A phenylalanine sits between a proline and a tryptophan on a helix of our target, an ASCH domain-containing protein from Lewinellaceae. A 73-residue minibinder was modelled against it, and a script made replacements in the best design so far, called the parent sequence. Every structure and outcome here was computed, and nothing was measured.

Target: MSKAASILPIPVKRESFDAILAGTKKEEYRAFSPFWISRLATVNDQGEIESLREYDIVRFRHGSSSNSRIMDVEFKKIVIEEYTDEPEDSEERYGFAIILGEVLQTENV

Starting binder: QKHKRVPVSSVKVDLELLKAMKEKNEILAAALEKDPEFLESTYELLKKRGIIKNESMQVYGDGDFVKRRFGNR

The two are predicted to dock like this:
Amino acid sequence: MSKAASILPIPVKRESFDAILAGTKKEEYRAFSPFWISRLATVNDQGEIESLREYDIVRFRHGSSSNSRIMDVEFKKIVIEEYTDEPEDSEERYGFAIILGEVLQTENV
Amino acid sequence: QKHKRVPVSSVKVDLELLKAMKEKNEILAAALEKDPEFLESTYELLKKRGIIKNESMQVYGDGDFVKRRFGNR
């Protein structure tokens, strides 16, 4: 049995969906929160990030579940960004950037 | 100017918070896959009921947090 492609599901607003589809937006951002840390990184027992996760596809979704627009985009990598206008101890000091490649397929677009 | 990319070794994670949020994050992940507008409603409900108190955590489209600060990047 072959391994299925790993998919990172990302809900987005209309503006982000349209920009990614048009190719004018090449990166998507998420907060450095417990939710996104667990989905985007692996963490050891000492609170250190061991790696940033790798996926095959980023699946963007916009709209209601019954009529969602869906766009599968090549996953390139995840990187961590430091927001230097935040205090060094701010919870908002860091964030994730998800680097995107080519649009692979669409549904209801 | 406002951001730079950094290696993972530059960043520490609050392990106790990550562990404390594990169950709630699984619920939020499932909601995230269903409907972004549903997730936002669920987040506000959990906050009003005192289940979630971390105000820096934005579940729906954390990119909206970055977008509000820096525009659409």
């Amino acid at each position: 049995m072959s391994k299925a492609a790993s998919i990172l599901p990302i809900p987005v607003k209309r503006e982000s969906f349209d920009a990614i589809l048009a190719g004018t937006k090449k990166e998507e951002y998420r907060a450095f929160s417990p939710f996104w840390i667990s989905r985007l990184a692996t963490v050891n027992d000492q609170g250190e990030i061991e790696s940033l996760r790798e996926y095959d596809i980023v699946r963007f979704r916009h709209g209601s579940s019954s009529n969602s627009r869906i766009m599968d985009v090549e996953f390139k990598k995840i990187v961590i960004e430091e927001y230097t206008d935040e205090p060094e101890d701010s919870e908002e000091r860091y964030g994730f950037a998800i680097i995107l490649g080519e649009v692979l397929q669409t549904e209801n677009v | 100017q406002k951001h730079k990319r950094v290696p993972v070794s530059s960043v520490k994670v609050d392990l106790e918070l990550l562990k404390a949020m594990k169950e709630k994050n699984e619920i939020l992940a499932a909601a995230l896959e269903k409907d972004p507008e549903f997730l936002e409603s669920t987040y506000e409900l959990l906050k009003k009921r005192g289940i979630i108190k971390n105000e820096s955590m934005q579940v729906y489209g954390d990119g909206d947090f970055v977008k509000r600060r820096f525009g659409n990047r």

The binder began by pairing its first strand with target I80 to T84. A loop and helix followed, covering target I49, F32, P34 and F35, while the last helix lay near target Y29 and Y83. Numbered positions always belong to the binder.

## Mutant 1: four scattered sites

The replacements were H to F at position 3, L to M at 18, Q to K at 58 and R to S at 73. On the target, H3 had touched E81 and Y83, L18 had touched P34, I37 and V43, Q58 had grazed W36, and R73 had bonded to K25, Y29 and E81.

The mutant was predicted to outbind the parent sequence and replaced it. F3 kept the same partners, M18 traded target V43 for S38, K58 bonded to target W36 and E92, and S73 lost the arginine's bonds. No single replacement could be credited.

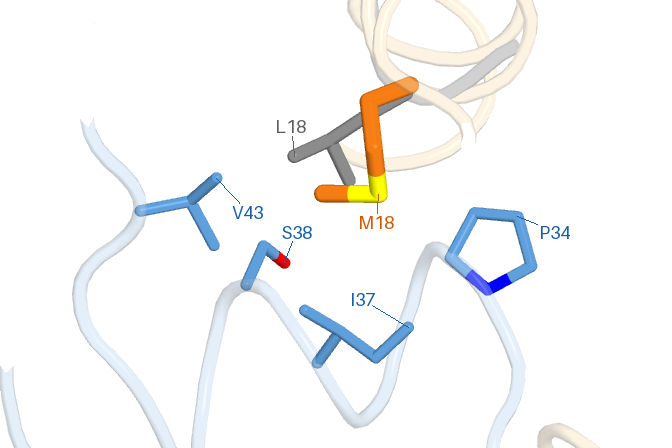
L to M at position 18 beside target P34, I37, S38 and V43, with the old side chain gray, the new one orange and target residues blue. Here and below, any dashes link polar atoms that lie close in one sampled model; some don't hold up in repeat predictions, and the text doesn't count them.

## Mutant 2: positions 2 and 32

K became N at position 2, and L became W at 32. K2 had bonded backbone to backbone with target T84, and L32 had rested on target P11 and F35.

With both in place, the binder roughly matched the parent sequence in predicted binding and was not kept. N2 retained the backbone bond, while W32 exchanged target F35 for W36, apparently an even trade.

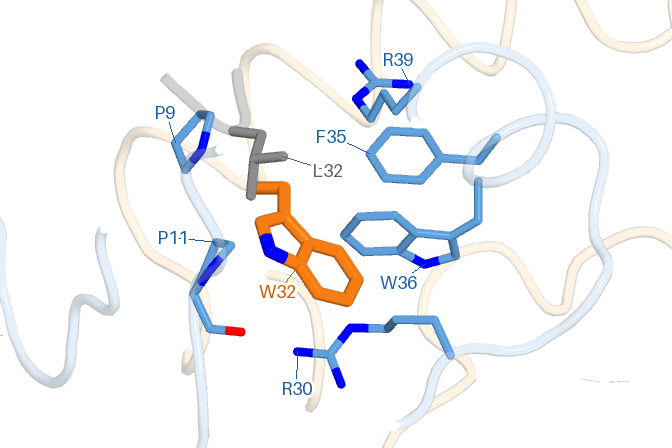
L to W at position 32 near target P11, F35 and W36.

## Mutant 3: two isoleucines

Q became I at position 1, and M became I at 18. Q1 had touched target Y83, and M18 had lain against target P34, I37 and S38.

The target was engaged less well in the prediction, and no reliable binding arrangement emerged. Branched isoleucine may fit this helix position less easily than flexible methionine, though either replacement could have been responsible.

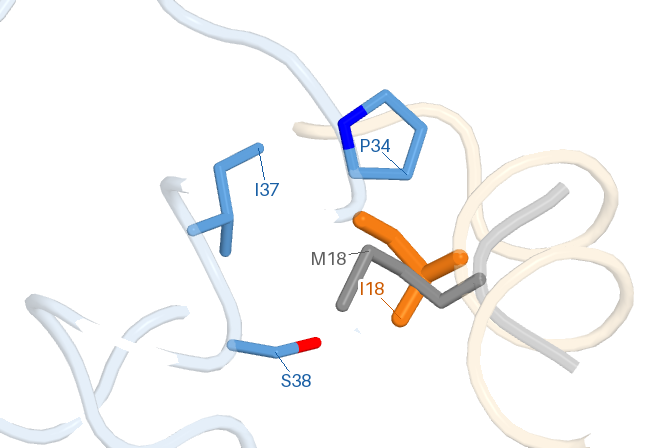
M to I at position 18 with target P34, I37 and S38.

## Mutant 4: a charge reversal

K became D at position 2, where the lysine had bonded to the target's T84 backbone and touched D85.

This had essentially no effect on predicted binding, so the lysine stayed. The backbone bond survived, suggesting that the main chain mattered more here than the charge.

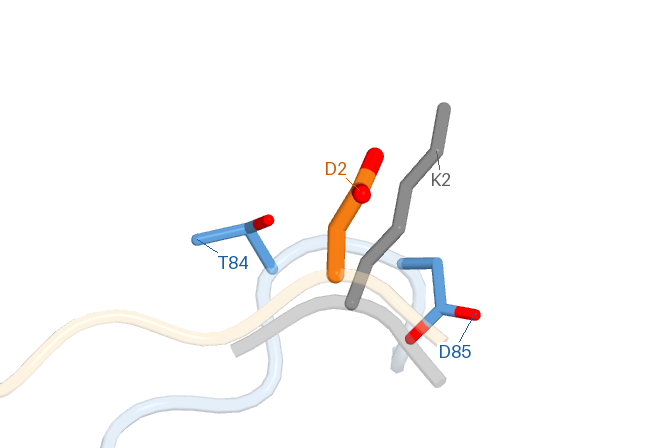
K to D at position 2 beside target T84 and D85.

## Mutant 5: the start of the first helix

L became E at position 15. The leucine had nestled against target D45 and G47.

The mutant was predicted to underperform the parent sequence by a wide margin, and it could not be placed with confidence. Glutamate probably removed useful nonpolar packing while bringing a negative charge close to target D45.

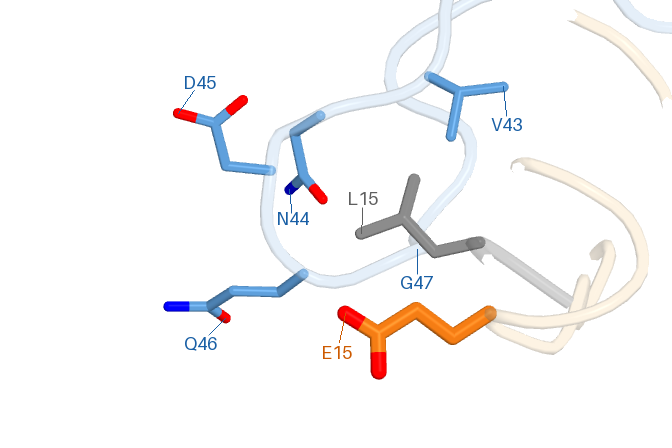
L to E at position 15, laid onto the earlier design's pose, with target V43 to G47.

## Mutant 6: two loop residues

V became S at position 59, and N became L at 72. V59 had touched target F35 and bonded to W36 through its backbone, while N72 had only brushed target K25.

With these in place, predicted binding stayed about level, and neither was retained. S59 lost the packing but made backbone bonds to target S33 and W36, perhaps compensating. L72 found no lasting partner.

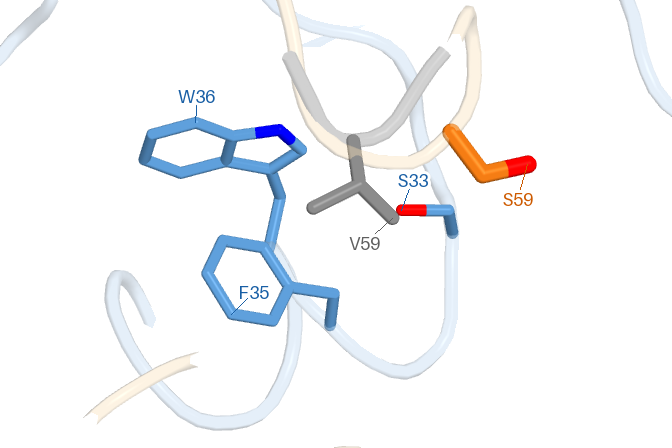
V to S at position 59 with target S33, F35 and W36.

## Mutant 7: the strand and the last helix

The replacements were R to E at position 5, V to L at 6, D to S at 64 and K to N at 67. R5 had formed salt bridges with target E27 and E81, and V6 had sat on target I80 and E82. The other two lacked stable contacts.

The target was predicted to be engaged less well, with no dependable pose. A glutamate facing two target glutamates was the likeliest cause, although it was not tested alone.

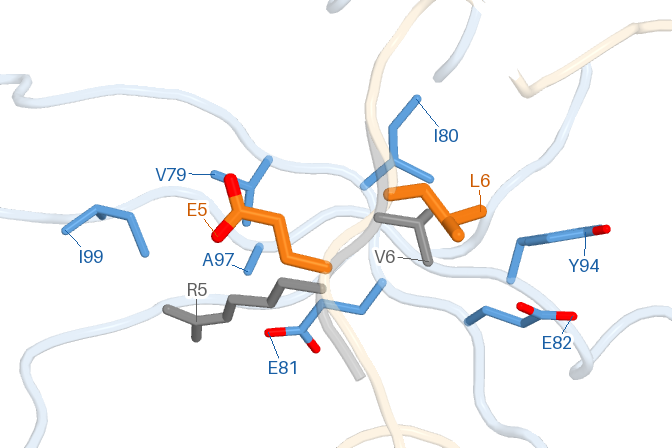
R to E at position 5 and V to L at 6, with target residues including I80, E81 and E82.

## Mutant 8: an aromatic at position 64

D became Y at position 64, which had no persistent target contact in the parent sequence.

Predicted binding hardly changed, and the aspartate stayed. Y64 reached target F35, but binder V59 lost its hold on target F35 and W36, so gain and loss may have cancelled.

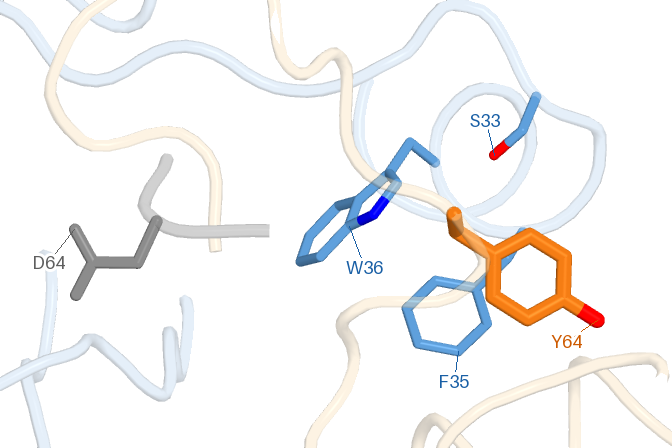
D to Y at position 64, with the old binder laid onto the new pose, near target S33, F35 and W36.

## Mutant 9: two lysines

K became A at positions 12 and 67. K12 had skimmed target Q46, G47 and E48, while K67 had no regular partner.

The mutant was predicted to underperform the parent sequence. Neither alanine made a substantial contact, and binder V59 left target F35. Losing positive charge near target E48 may have mattered, but the contacts offered no clear explanation.

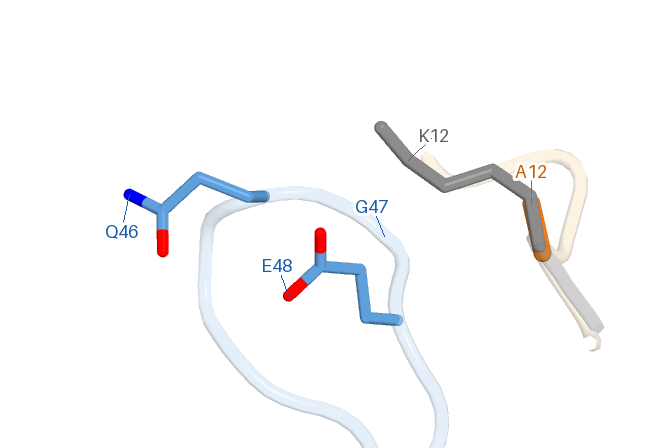
K to A at position 12 beside target Q46, G47 and E48.

## Mutant 10: the last residue

S became R at position 73, restoring the starting residue. The serine had made only glancing contact with target E15 and K25.

With arginine in place, the binder outperformed the parent sequence in the prediction and succeeded it. R73 regained its salt bridge to target E81 and hydrogen bonds to target Y29 and K25, probably thanks to its reach and charge. Mutant 1 had thus apparently advanced despite its serine.

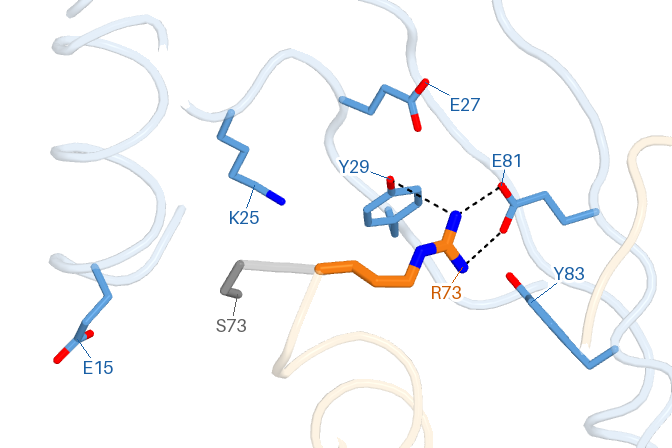
S to R at position 73 with target residues including K25, Y29 and E81.

## Mutant 11: positions 36 and 60

P became Y at position 36, and Y became W at 60. P36 had touched target R61, and Y60 had touched target P11.

The target was engaged about equally well in the prediction, so the parent sequence stood. Y36 took over target P11 as W60 let go, seemingly swapping one ring for another.

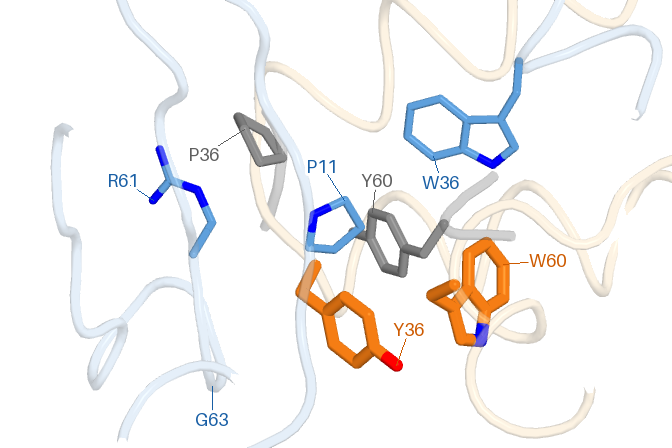
P to Y at position 36 and Y to W at 60, with target P11, W36, R61 and G63.

## Mutant 12: two arginines

E became R at position 37, and F became R at 65. E37 had grazed target S64 and S65, while F65 had leaned on target A31, Y83 and E92.

The pair had no clear effect on predicted binding and was dropped. R37 bonded to target S65, and R65 reached target E27, E81 and Y29. Binder R5 already served those glutamates, which may have limited the benefit.

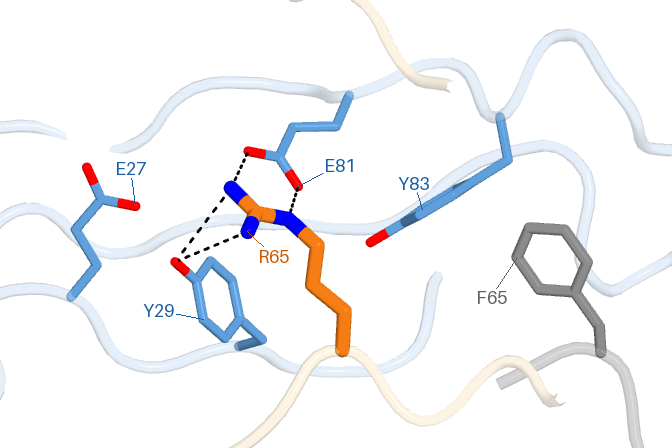
F to R at position 65, with the old binder laid onto the new pose, beside target E27, Y29, E81 and Y83.

## Mutant 13: the nonpolar face

The replacements were V to Y at position 8, V to L at 13, M to I at 18 and P to N at 36. On the target, V8 had touched I49 and L52, V13 had sat among F32, I37, V43 and I49, M18 had covered P34, I37 and S38, and P36 had met R61.

The mutant was predicted to fall far below the parent sequence. Y8 added contacts and N36 moved to target P9, but L13 lost target I49, and I18 touched only target G47. The new shapes probably disturbed a close fit, though the blame could not be divided.

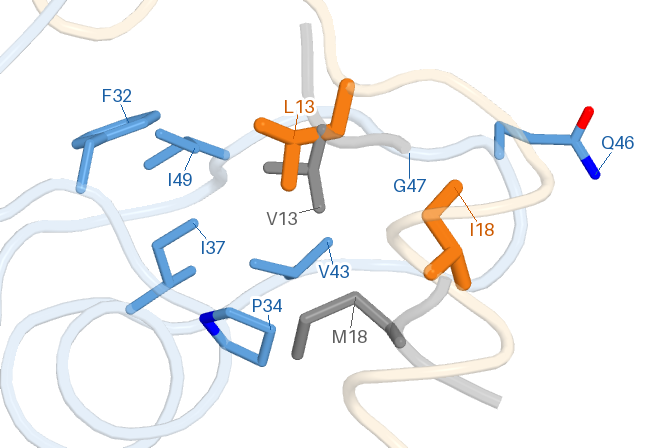
V to L at position 13 and M to I at 18, with target residues including F32, P34, I37 and I49.

## Mutant 14: four smaller side chains

K became V at position 4, K became N at 12, L became V at 32 and Y became F at 60. On the target, K4 had lain on E82 and T84, K12 had paired with E48, L32 had touched P9 and F35, and Y60 had touched P11.

With these in place, the binder was predicted to underperform the parent sequence. V4 and F60 made only backbone bonds, N12 lacked the salt bridge, and V32 lost contact. Several small losses may have added up.

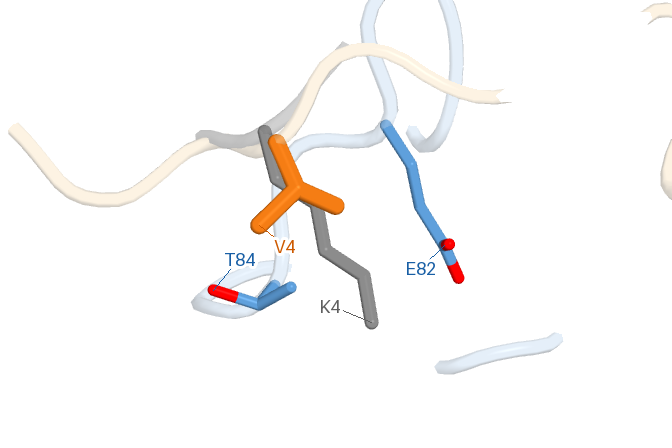
K to V at position 4 beside target E82 and T84.

## Mutant 15: positions 3 and 8

F became Q at position 3, and V became L at 8. F3 had rested on target E81 and Y83, and V8 on target I49 and L52.

The target was engaged far less well in the prediction, and the binder's placement was uncertain. Losing the ring or enlarging the valine could each have unsettled this stretch.

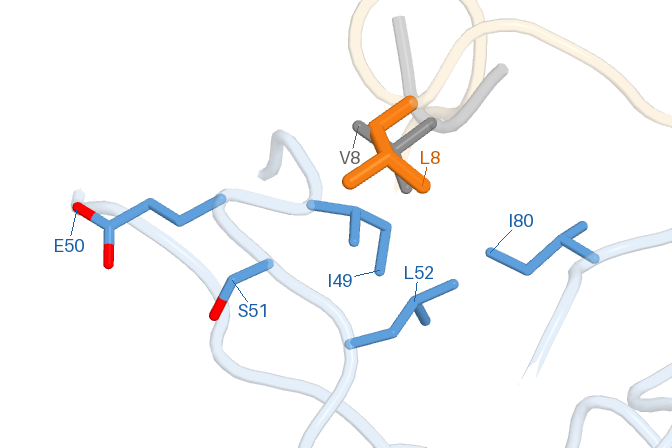
V to L at position 8 with target I49, E50, S51, L52 and I80.

## Mutant 16: neighbours at the strand's end

R became K at position 5, and V became N at 6. R5 had bridged target E27 and E81, while V6 had packed against target I80 and bonded to its backbone.

The pair greatly weakened predicted binding and left no trustworthy pose. Lysine may not span two carboxylates as arginine can, and polar asparagine probably suited target I80 poorly.

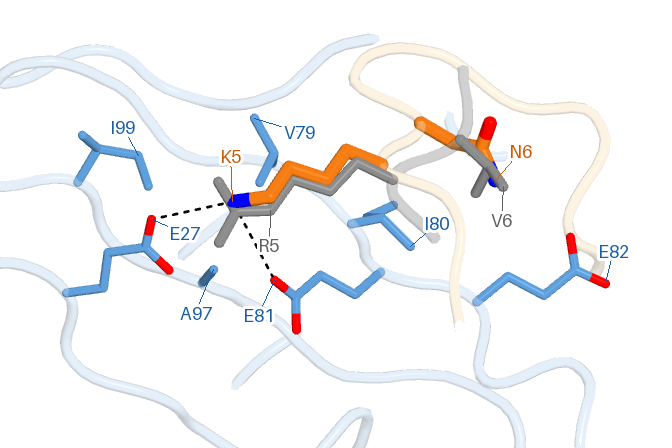
R to K at position 5 and V to N at 6, with target residues including E27, I80 and E81.

## Mutant 17: positions 2 and 5

K became G at position 2, and R became M at 5. K2 had made backbone bonds to target T84, and R5 had touched target V79 alongside its two salt bridges.

The mutant was predicted to underperform the parent sequence. G2 kept its bonds, whereas M5 kept only the packing. Since position 2 had tolerated other residues, the missing salt bridges were the likelier cause.

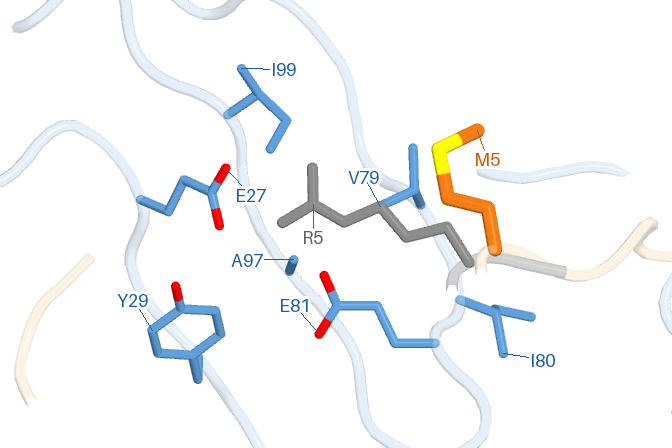
R to M at position 5 with target residues including E27, V79 and E81.

## Mutant 18: a glycine and an aspartate

D became G at position 35, and K became D at 58. By this stage, neither old residue held a consistent target contact.

With both in place, the binder was predicted to outperform the parent sequence, and it was carried forward. G35 stayed clear of the target, and D58 only brushed target R30 and W36. The contacts did not explain the gain.

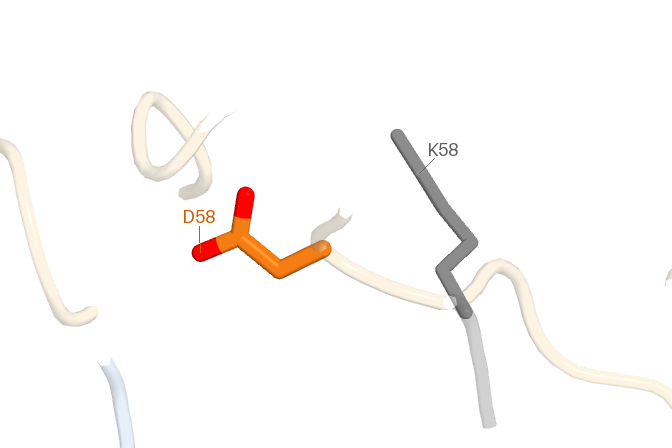
K to D at position 58, with the old binder laid onto the new pose and no target residue close enough to draw.

## Mutant 19: positions 54 and 70

N became K at position 54, and F became E at 70. N54 had no steady partner, while F70 had lain against target Y29 and Y83.

The target was predicted to be engaged better, and this became the parent sequence. K54 remained unpaired. E70 still touched target Y29 and formed salt bridges with target K13 and K25, which plausibly outweighed its closeness to target E28, though it was not tested alone.

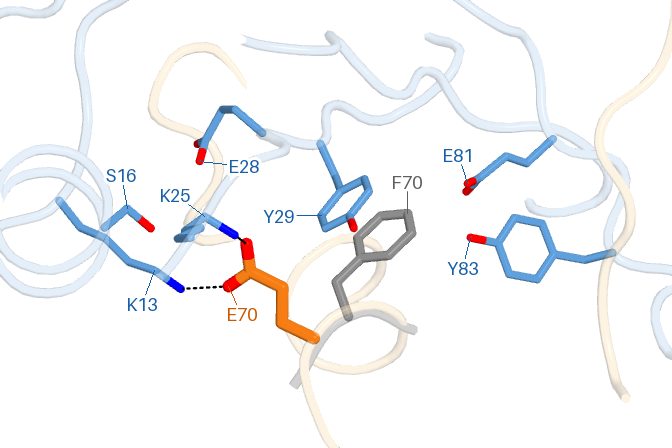
F to E at position 70 with target residues including K13, K25, E28 and Y29.

## What the target wants

Mutant 19 was the best design overall, predicted to bind far better than the start through a confidently modelled interface. It carried H to F at position 3, L to M at 18, D to G at 35, N to K at 54, Q to D at 58 and F to E at 70.

Final binder: QKFKRVPVSSVKVDLELMKAMKEKNEILAAALEKGPEFLESTYELLKKRGIIKKESMDVYGDGDFVKRREGNR

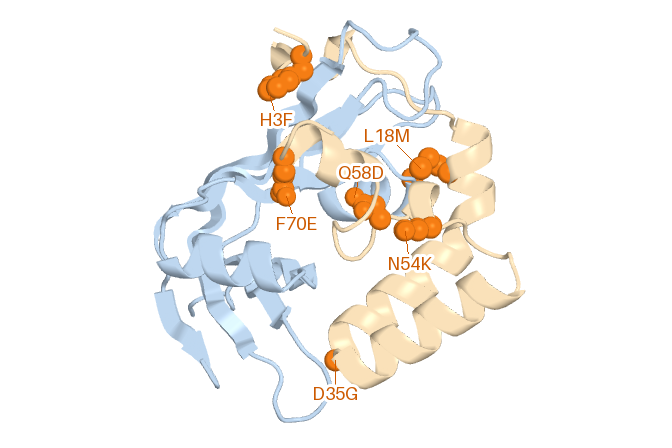
The final complex, with the target pale blue, the binder pale orange and side chains that differ from the start as orange spheres.

The predictions favored backbone pairing along target I80 to T84, with a ring at position 3, arginine at 5 facing target E27 and E81, and valine at 6. They also favored a close nonpolar fit: valines at 8 and 13 around target I49, leucine at 15, and methionine at 18 against target P34 and I37. Apart from position 15, these preferences were inferred from combined replacements.

Elsewhere, the predictions favored matched charges, with lysine at 12 near target E48 and glutamate at 70 near target K13 and K25. Arginine beat serine at 73, although in the final model it was binder R69 that held target Y29 and E81. Positions 2 and 64 tolerated change, and an extra ring on target F35 brought no net gain.

The changes to avoid, by these predictions, were an acid at 15, loss of the arginine at 5, and combinations that enlarged the valines or put isoleucine at 18.